Side-chain substitutions in a minibinder designed against limonene-1,2-epoxide hydrolase

The starting design was a 64-residue minibinder that rested its second and third helices, and parts of both its strands, against limonene-1,2-epoxide hydrolase from Sphingomonadales. All structures and outcomes described here were predicted rather than measured, and real binding may differ.

Target sequence: MSQLTARQVVEAFFSDWETGFVGSFEKWIAEDAVWQNTGMPDVAGKPAIMEHLRKYNDITNMPYGRVEMINIMSEGDTVLTERIDHLWGEGPERHSVKIMGALQARDGKIVRYSDYLDIRAFEPEKFEDA

Starting binder sequence: MSKYGYKTISVKQLRKVARKTKDEYLRAQIEQLLRRAKGNPNVTMPAYQAKVILSDLEQIEANE

Computed backbone of the complex, before any changes:
Amino acid sequence: MSQLTARQVVEAFFSDWETGFVGSFEKWIAEDAVWQNTGMPDVAGKPAIMEHLRKYNDITNMPYGRVEMINIMSEGDTVLTERIDHLWGEGPERHSVKIMGALQARDGKIVRYSDYLDIRAFEPEKFEDA
Amino acid sequence: MSKYGYKTISVKQLRKVARKTKDEYLRAQIEQLLRRAKGNPNVTMPAYQAKVILSDLEQIEANE
């Protein structure tokens, strides 16, 4: 049994999104983890994180993701990423968002997961004709 | 770019959810959307985000 580096933990966490966010978070998120998204309140602790995630999965029906990694760097427990997250489900909706992320992993689990993104990425393109 | 992946929700509906939802994270999302409205009566957002808001709205209105 080998100890995973912080980078290996983060890469495995992202890779498992392809089979479902809920299963990946259940496997890789630490009990005392904090999940942060730009401009939102922190979601602290695994029970709260899982509750939030299950609600959003159930409602949006986009339970799967794939990370398109542009840049990844790590030092010690910290992993920094420049990436595009692609989300899908069985319905027709797709979502892709460019993210700068900072994660920390300890003892094979993610203890901090922070995503930084431009909220204007949620606005529709202005070129739409009537 | 997916134009069919977007929905429009009225400012009136957004304010109703923000007032009544127990979900603090969702309230914060709605407050950001309302800042974007800048006087427009409607806000356009990705469909998955709209689904979460409308789900809470449906529950709120079912209890009225």
């Amino acid at each position: 049994m080998s100890q995973l580096t912080a980078r290996q933990v983060v890469e495995a966490f992202f890779s498992d999104w392809e089979t479902g966010f809920v299963g990946s978070f259940e496997k890789w998120i630490a009990e005392d983890a904090v999940w942060q998204n730009t401009g939102m309140p922190d979601v602290a602790g695994k029970p709260a994180i899982m509750e939030h995630l299950r609600k959003y999965n159930d409602i949006t029906n986009m339970p799967y993701g794939r990370v398109e990694m542009i840049n990844i760097m790590s030092e010690g427990d910290t992993v920094l990423t420049e990436r595009i997250d692609h989300l899908w489900g069985e319905g027709p909706e797709r979502h892709s968002v460019k993210i700068m992320g900072a994660l920390q992993a300890r003892d094979g689990k993610i203890v901090r997961y922070s995503d930084y993104l431009d909220i204007r990425a949620f606005e529709p393109e202005k070129f739409e004709d009537a | 770019m997916s134009k069919y992946g977007y929905k429009t929700i009225s400012v009136k509906q957004l304010r109703k959810v923000a007032r009544k939802t127990k979900d603090e994270y969702l309230r914060a999302q709605i407050e950001q959307l309302l800042r974007r409205a800048k006087g427009n009566p409607n806000v356009t957002m990705p469909a998955y985000q709209a689904k979460v808001i409308l789900s809470d709205l449906e529950q709120i209105e079912a209890n009225e």

On the binder's second helix, Y25, A28, Q29 and Q32 gathered around target M40. On the third, Y48, V52 and S55 covered a patch formed by target Y56, I59, T60, M62 and H95. Binder D23 and D56 formed salt bridges with target K55, and binder K51 formed one with target E93. Binder Y6, R36, T44 and P46 lay along the target's F122 to P124 stretch. Each mutant was compared with its parent, the best design up to that point.

(1) K3Y placed a tyrosine in the binder's N-terminal loop, where the lysine had no stable contact with the target. The mutant ranked lower than the starting design and was set aside. It could not be placed reliably on the target, and the contacts offered no explanation for the loss.

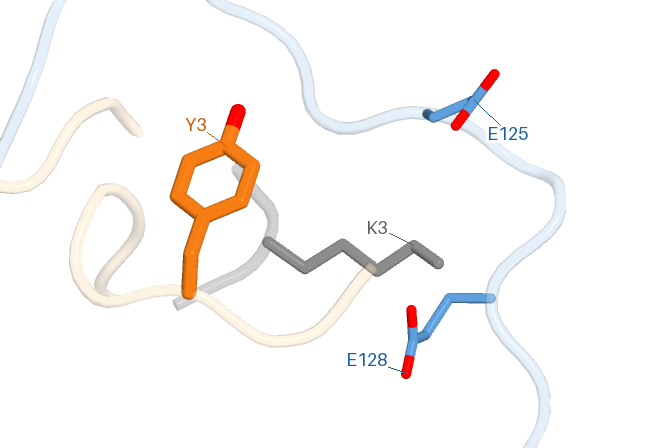
K3Y laid onto the parent's pose, with the old side chain in gray, the new one in orange and target E125 and E128 in blue. Only one of the repeated predictions is pictured each time, with dashes for its possible hydrogen bonds; the text counts only contacts that most of the models share.

(2) Y48F removed the hydroxyl from a third-helix tyrosine that lay against target T60, M62 and H95 and hydrogen-bonded to H95. The substitution was predicted to be helpful, and the mutant became the parent. Phenylalanine gave up the hydrogen bond but kept all three neighbors and added target F122. This largely nonpolar site probably suited a ring with no hydroxyl to bury.

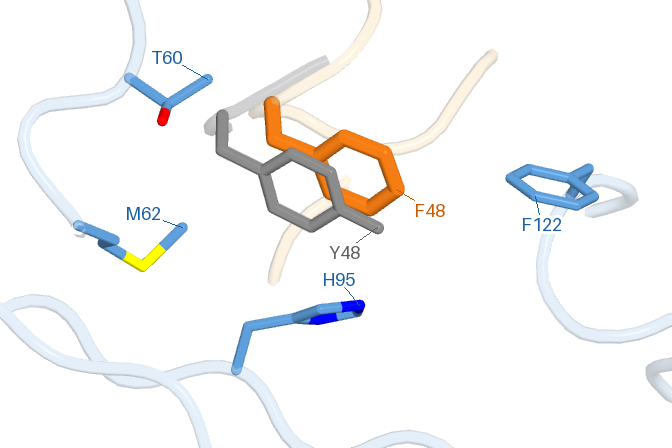
Y48F among target T60, M62, H95 and F122.

(3) L26P replaced a second-helix leucine that only grazed target Y56. The result was a predicted loss, and leucine was retained. The mutant's position on the target was uncertain. Because proline lacks the backbone hydrogen used in helical hydrogen bonds, it may have distorted the helix facing target M40.

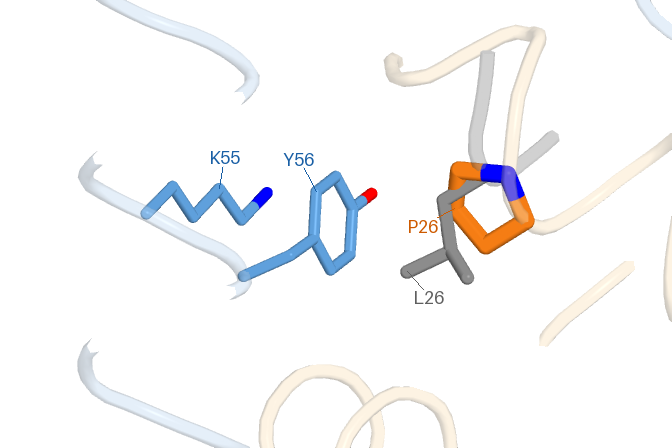
L26P near target K55 and Y56.

(4) K3R exchanged one positive side chain for another in the N-terminal loop, where the current parent's lysine rested against target F127. The mutant ranked about level with the parent and was not adopted. Arginine found no consistent partner, which suggested that the F127 contact contributed little.

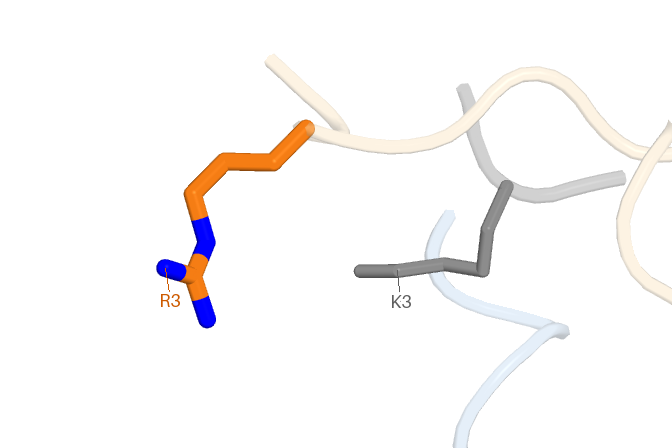
K3R with the parent laid onto the mutant's pose and no target residue close enough to be drawn.

(5) Q32D put an aspartate on the second helix in place of a glutamine that leaned on target M40. This produced a large predicted loss, and the parent stood. No dependable model of the complex emerged. The shorter side chain probably covered the methionine less well while bringing a negative charge close to its nonpolar surface.

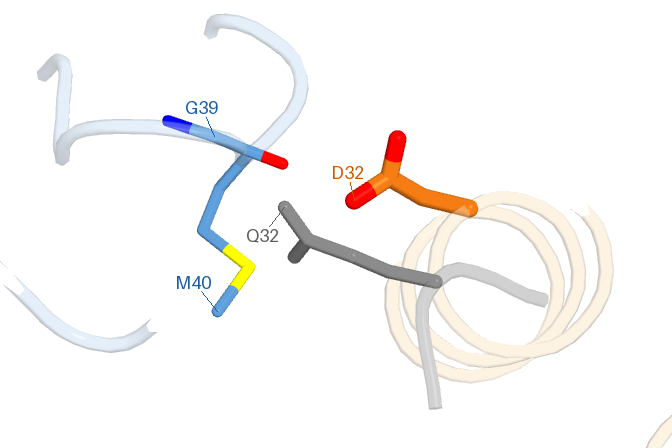
Q32D beside target G39 and M40.

(6) F48W enlarged the third-helix ring that touched target T60, M62, H95 and F122. The substitution was predicted to be harmless but brought no gain, so phenylalanine stayed. Tryptophan kept the same neighbors and also reached target Y56. The site apparently had room for a larger aromatic group without rewarding the extra contact.

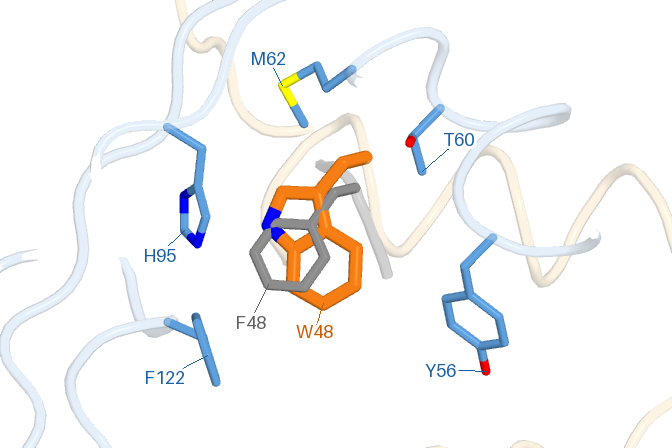
F48W among target Y56, T60, M62, H95 and F122.

(7) V52D replaced a third-helix valine that sat against target Y56 and I59. The mutant ranked far lower and was discarded. Its arrangement on the target could not be established. The likely cause was the cost of stripping water from a carboxylate and pressing it against aromatic and aliphatic side chains.

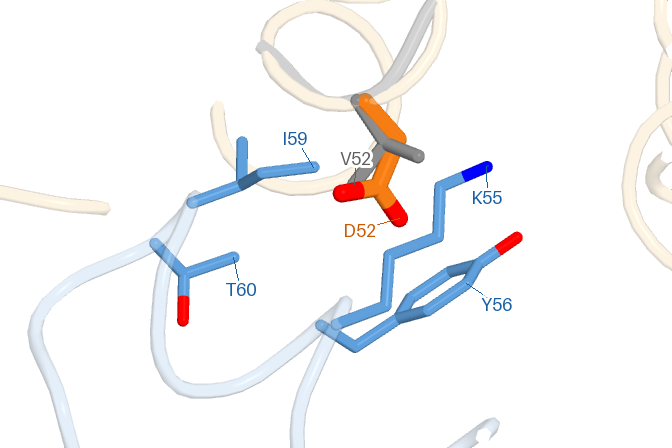
V52D laid onto the parent's pose, with target K55, Y56, I59 and T60.

(8) D56E lengthened by one carbon the third-helix acid that formed a salt bridge with target K55. The predicted effect was neutral, and the parent was kept. Glutamate only brushed the lysine. A nearby negative charge may therefore have been sufficient even without a close ion pair.

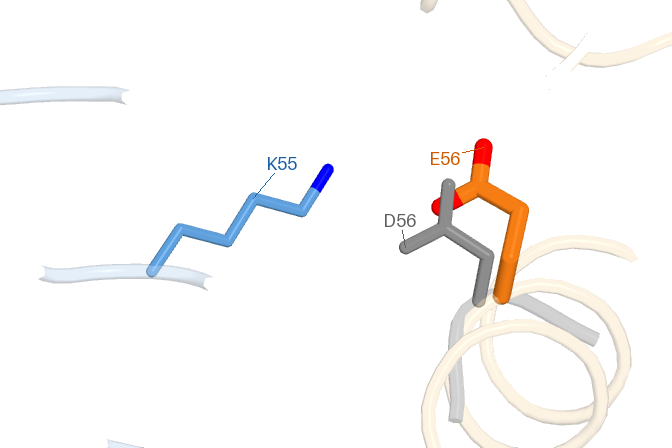
D56E beside target K55.

(9) D56N converted the same aspartate, the partner of target K55, into an uncharged amide of similar size. This substitution was expected to hurt and was not carried forward. The prediction gave no trustworthy placement for the mutant. Taken with the glutamate result, the loss suggested that charge mattered more here than side-chain length.

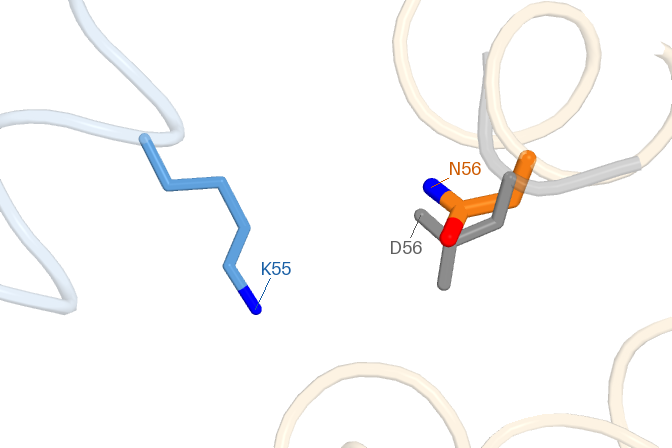
D56N beside target K55.

(10) F48I put a branched aliphatic side chain where the binder's ring met target T60, M62, H95 and F122. The mutant ranked lower, leaving the parent in place. Isoleucine still touched T60 and H95 but no longer reached M62 or F122, and elsewhere binder Y6 lost its contact with target P124. Spanning this site seemed to require the breadth of an aromatic ring.

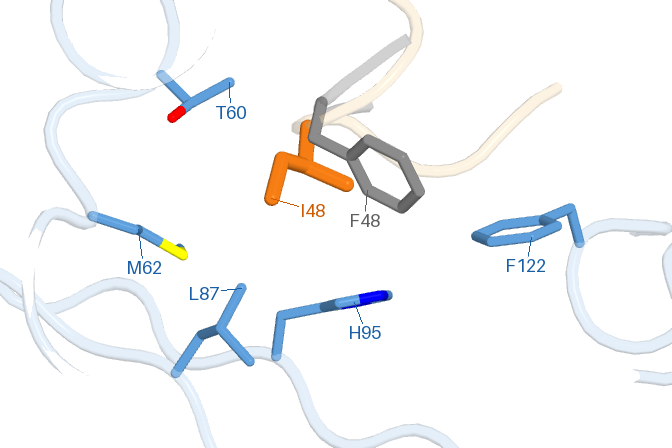
F48I among target T60, M62, L87, H95 and F122.

(11) K51N replaced the third-helix lysine that formed a salt bridge with target E93. It was predicted to be harmful, and lysine was retained. Asparagine made only glancing contact with target I59. Being short and neutral, it could not reproduce the ion pair, which probably accounted for the loss.

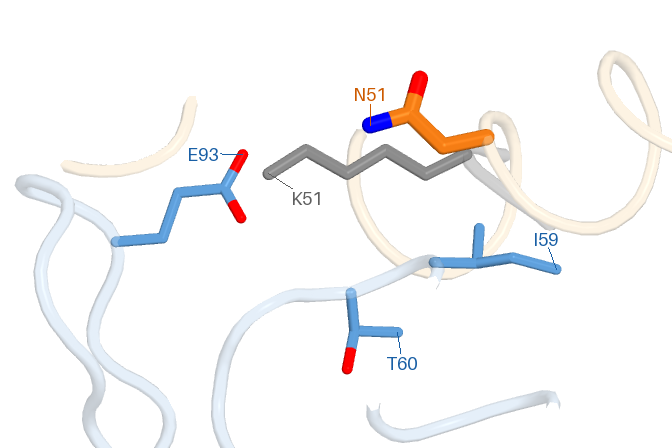
K51N near target I59, T60 and E93.

(12) P46D changed a proline in the binder's second strand that lay against target F122. The outcome was a predicted loss, and the mutant was dropped. Its modeled pose was too uncertain for contacts to be assigned. A charged group was presumably a poorer neighbor for the target's phenyl ring than the compact, nonpolar proline.

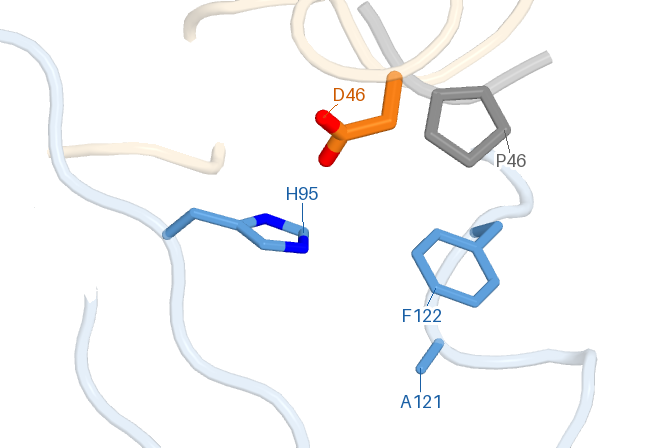
P46D near target H95, A121 and F122.

(13) G5Y added a large side chain to the N-terminal loop, at a glycine with no persistent target contact. The mutant ranked higher and became the parent, now carrying G5Y/Y48F. The tyrosine settled against target P92 and E93. It probably helped by extending the interface over this target loop, although replacing glycine may also have made the binder's own loop less flexible.

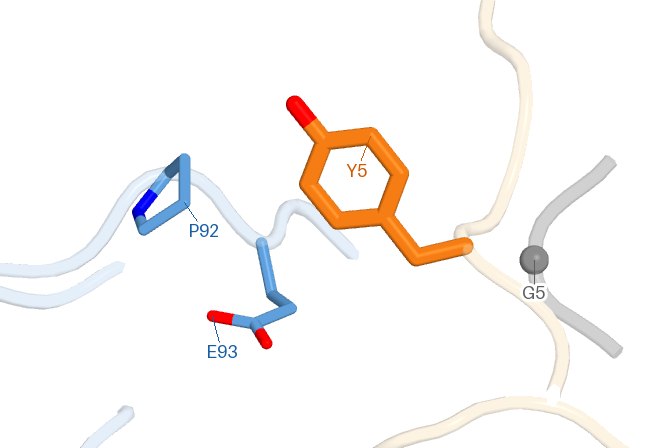
G5Y beside target P92 and E93.

(14) M1R replaced the binder's first residue, which had no regular partner on the target. The ranking was essentially unchanged, and methionine stayed. Arginine formed hydrogen bonds to target H86 and S96. Such bonds at a chain end may have barely repaid the cost of ordering a mobile segment and displacing water.

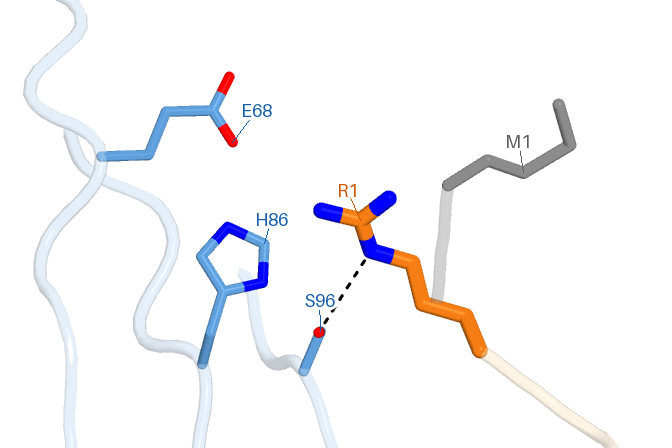
M1R with the parent laid onto the mutant's pose, near target E68, H86 and S96.

(15) P46W introduced tryptophan at the second-strand proline that touched target F122. The substitution was expected to hurt severely and was rejected. No reliable pose was obtained. Since aspartate had also been unfavorable, the position probably depended on proline's small nonpolar shape or its restraint of the backbone, and the bulky indole may have crowded the interface as well.

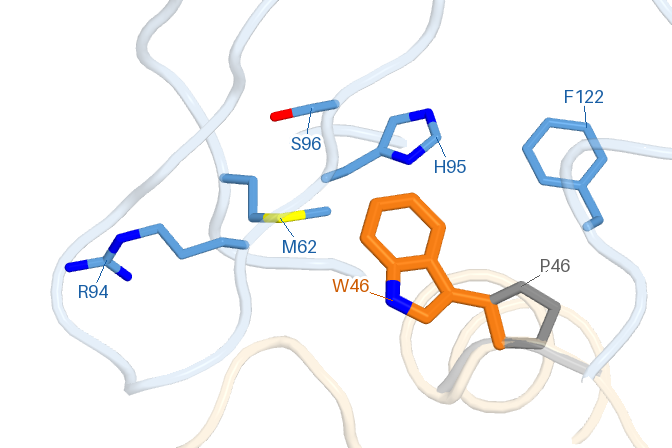
P46W laid onto the parent's pose, with target M62, R94, H95, S96 and F122.

(16) Y25K replaced a second-helix tyrosine that contacted target M40, V43 and H52 and hydrogen-bonded to target N37. The mutant ranked far below the parent, which was kept. How it would sit on the target remained unresolved. Lysine likely lacked the broad nonpolar surface needed to cover this patch, and its charge would have been costly to bury.

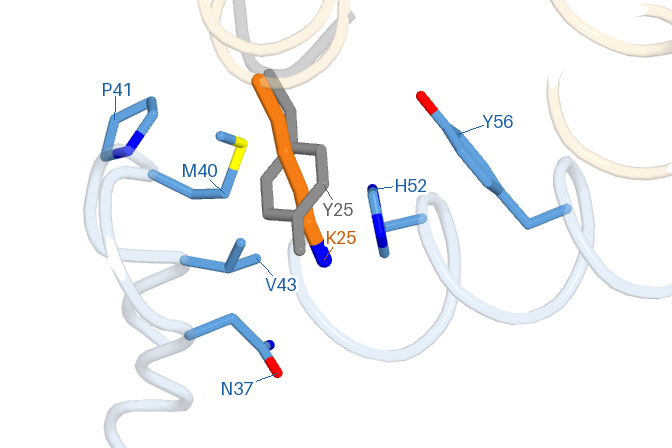
Y25K laid onto the parent's pose, with target N37, M40, P41, V43, H52 and Y56.

(17) A47S added a hydroxyl to a third-helix alanine in marginal contact with target E93. This gave a predicted gain, and G5Y/A47S/Y48F became the parent. Serine formed a hydrogen bond to E93. The benefit plausibly came from giving the carboxylate a hydrogen-bond donor with very little added bulk.

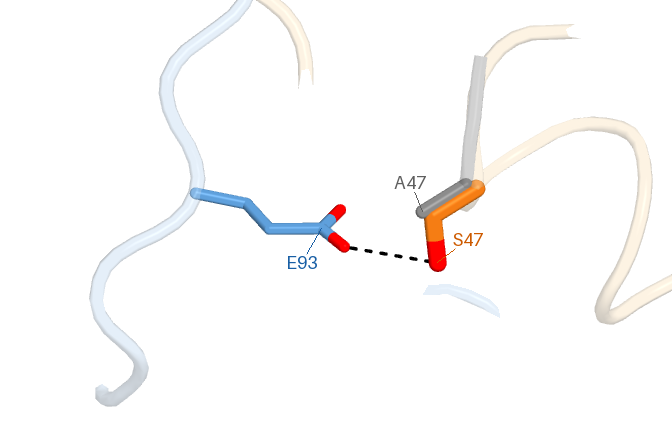
A47S beside target E93.

(18) S55H put an imidazole ring on the third helix, where serine touched target I59. The substitution was predicted to be helpful and was carried forward. Histidine had the same single partner, so the contacts did not by themselves explain the gain. Its ring may simply have covered more of the isoleucine.

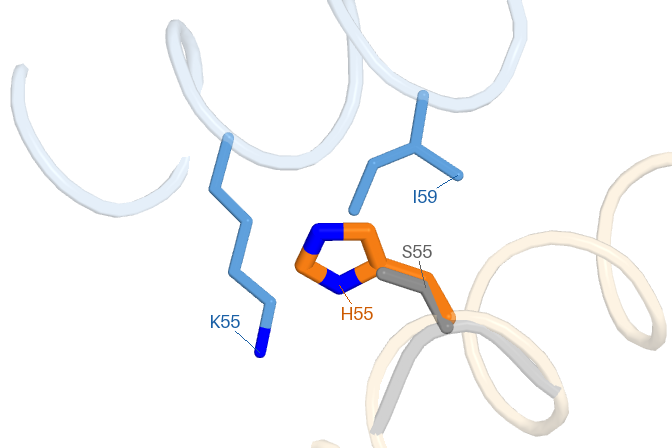
S55H near target K55 and I59.

(19) Y25I replaced the second-helix tyrosine, which in this parent still touched target M40, V43 and H52 but no longer hydrogen-bonded to N37. The mutant ranked lower, and tyrosine was retained. Isoleucine kept the same neighbors, yet binder D23 lost a hydrogen bond to target Y56 and binder Q32 lost contact with target M40. The smaller side chain may have preserved local nonpolar packing while shifting how the helix was seated.

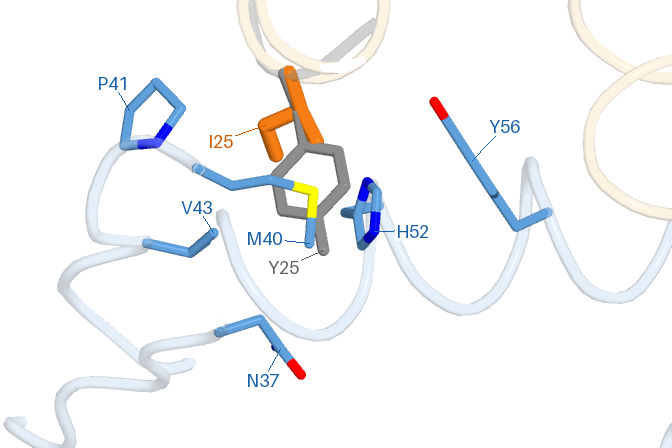
Y25I among target N37, M40, P41, V43, H52 and Y56.

The best design overall was G5Y/A47S/Y48F/S55H, which ranked far higher than the starting design and had a confidently predicted interface. Binder Y4, although never substituted, now also lay against target H95 and F122 and hydrogen-bonded to H95 and the backbone of target S96.

Final binder sequence: MSKYYYKTISVKQLRKVARKTKDEYLRAQIEQLLRRAKGNPNVTMPSFQAKVILHDLEQIEANE

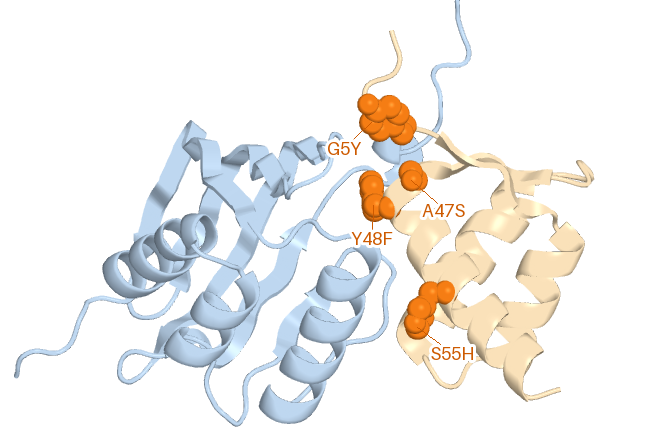
The final complex, with the target in pale blue, the binder in pale orange and the side chains of G5Y/A47S/Y48F/S55H as orange spheres.

Taken together, the predictions favored a binder that covered two largely nonpolar regions of the target. Around target M40, V43 and H52, they preferred tyrosine at binder position 25 and glutamine at 32. Across target Y56, I59, T60, M62, H95 and F122, they preferred a compact proline at binder position 46, a nonpolar valine at 52 and histidine over serine at 55. Binder position 48 was best served by an aromatic ring without a hydroxyl, with phenylalanine and tryptophan about equal.

Around these regions, the predictions favored an acid at binder position 56 near target K55, a serine at 47 and a lysine at 51 to meet target E93, and a tyrosine at 5 against target P92 and E93. Arginine at binder position 1 or 3 offered no advantage. The substitutions most strongly disfavored were those that brought charge to the nonpolar surfaces (Y25K, Q32D and V52D) or great bulk to position 46. The predictions also argued against aspartate at binder position 46, isoleucine in place of the rings at 25 and 48, removal of the charge at 51 or 56, tyrosine at 3, and proline within the second helix at 26.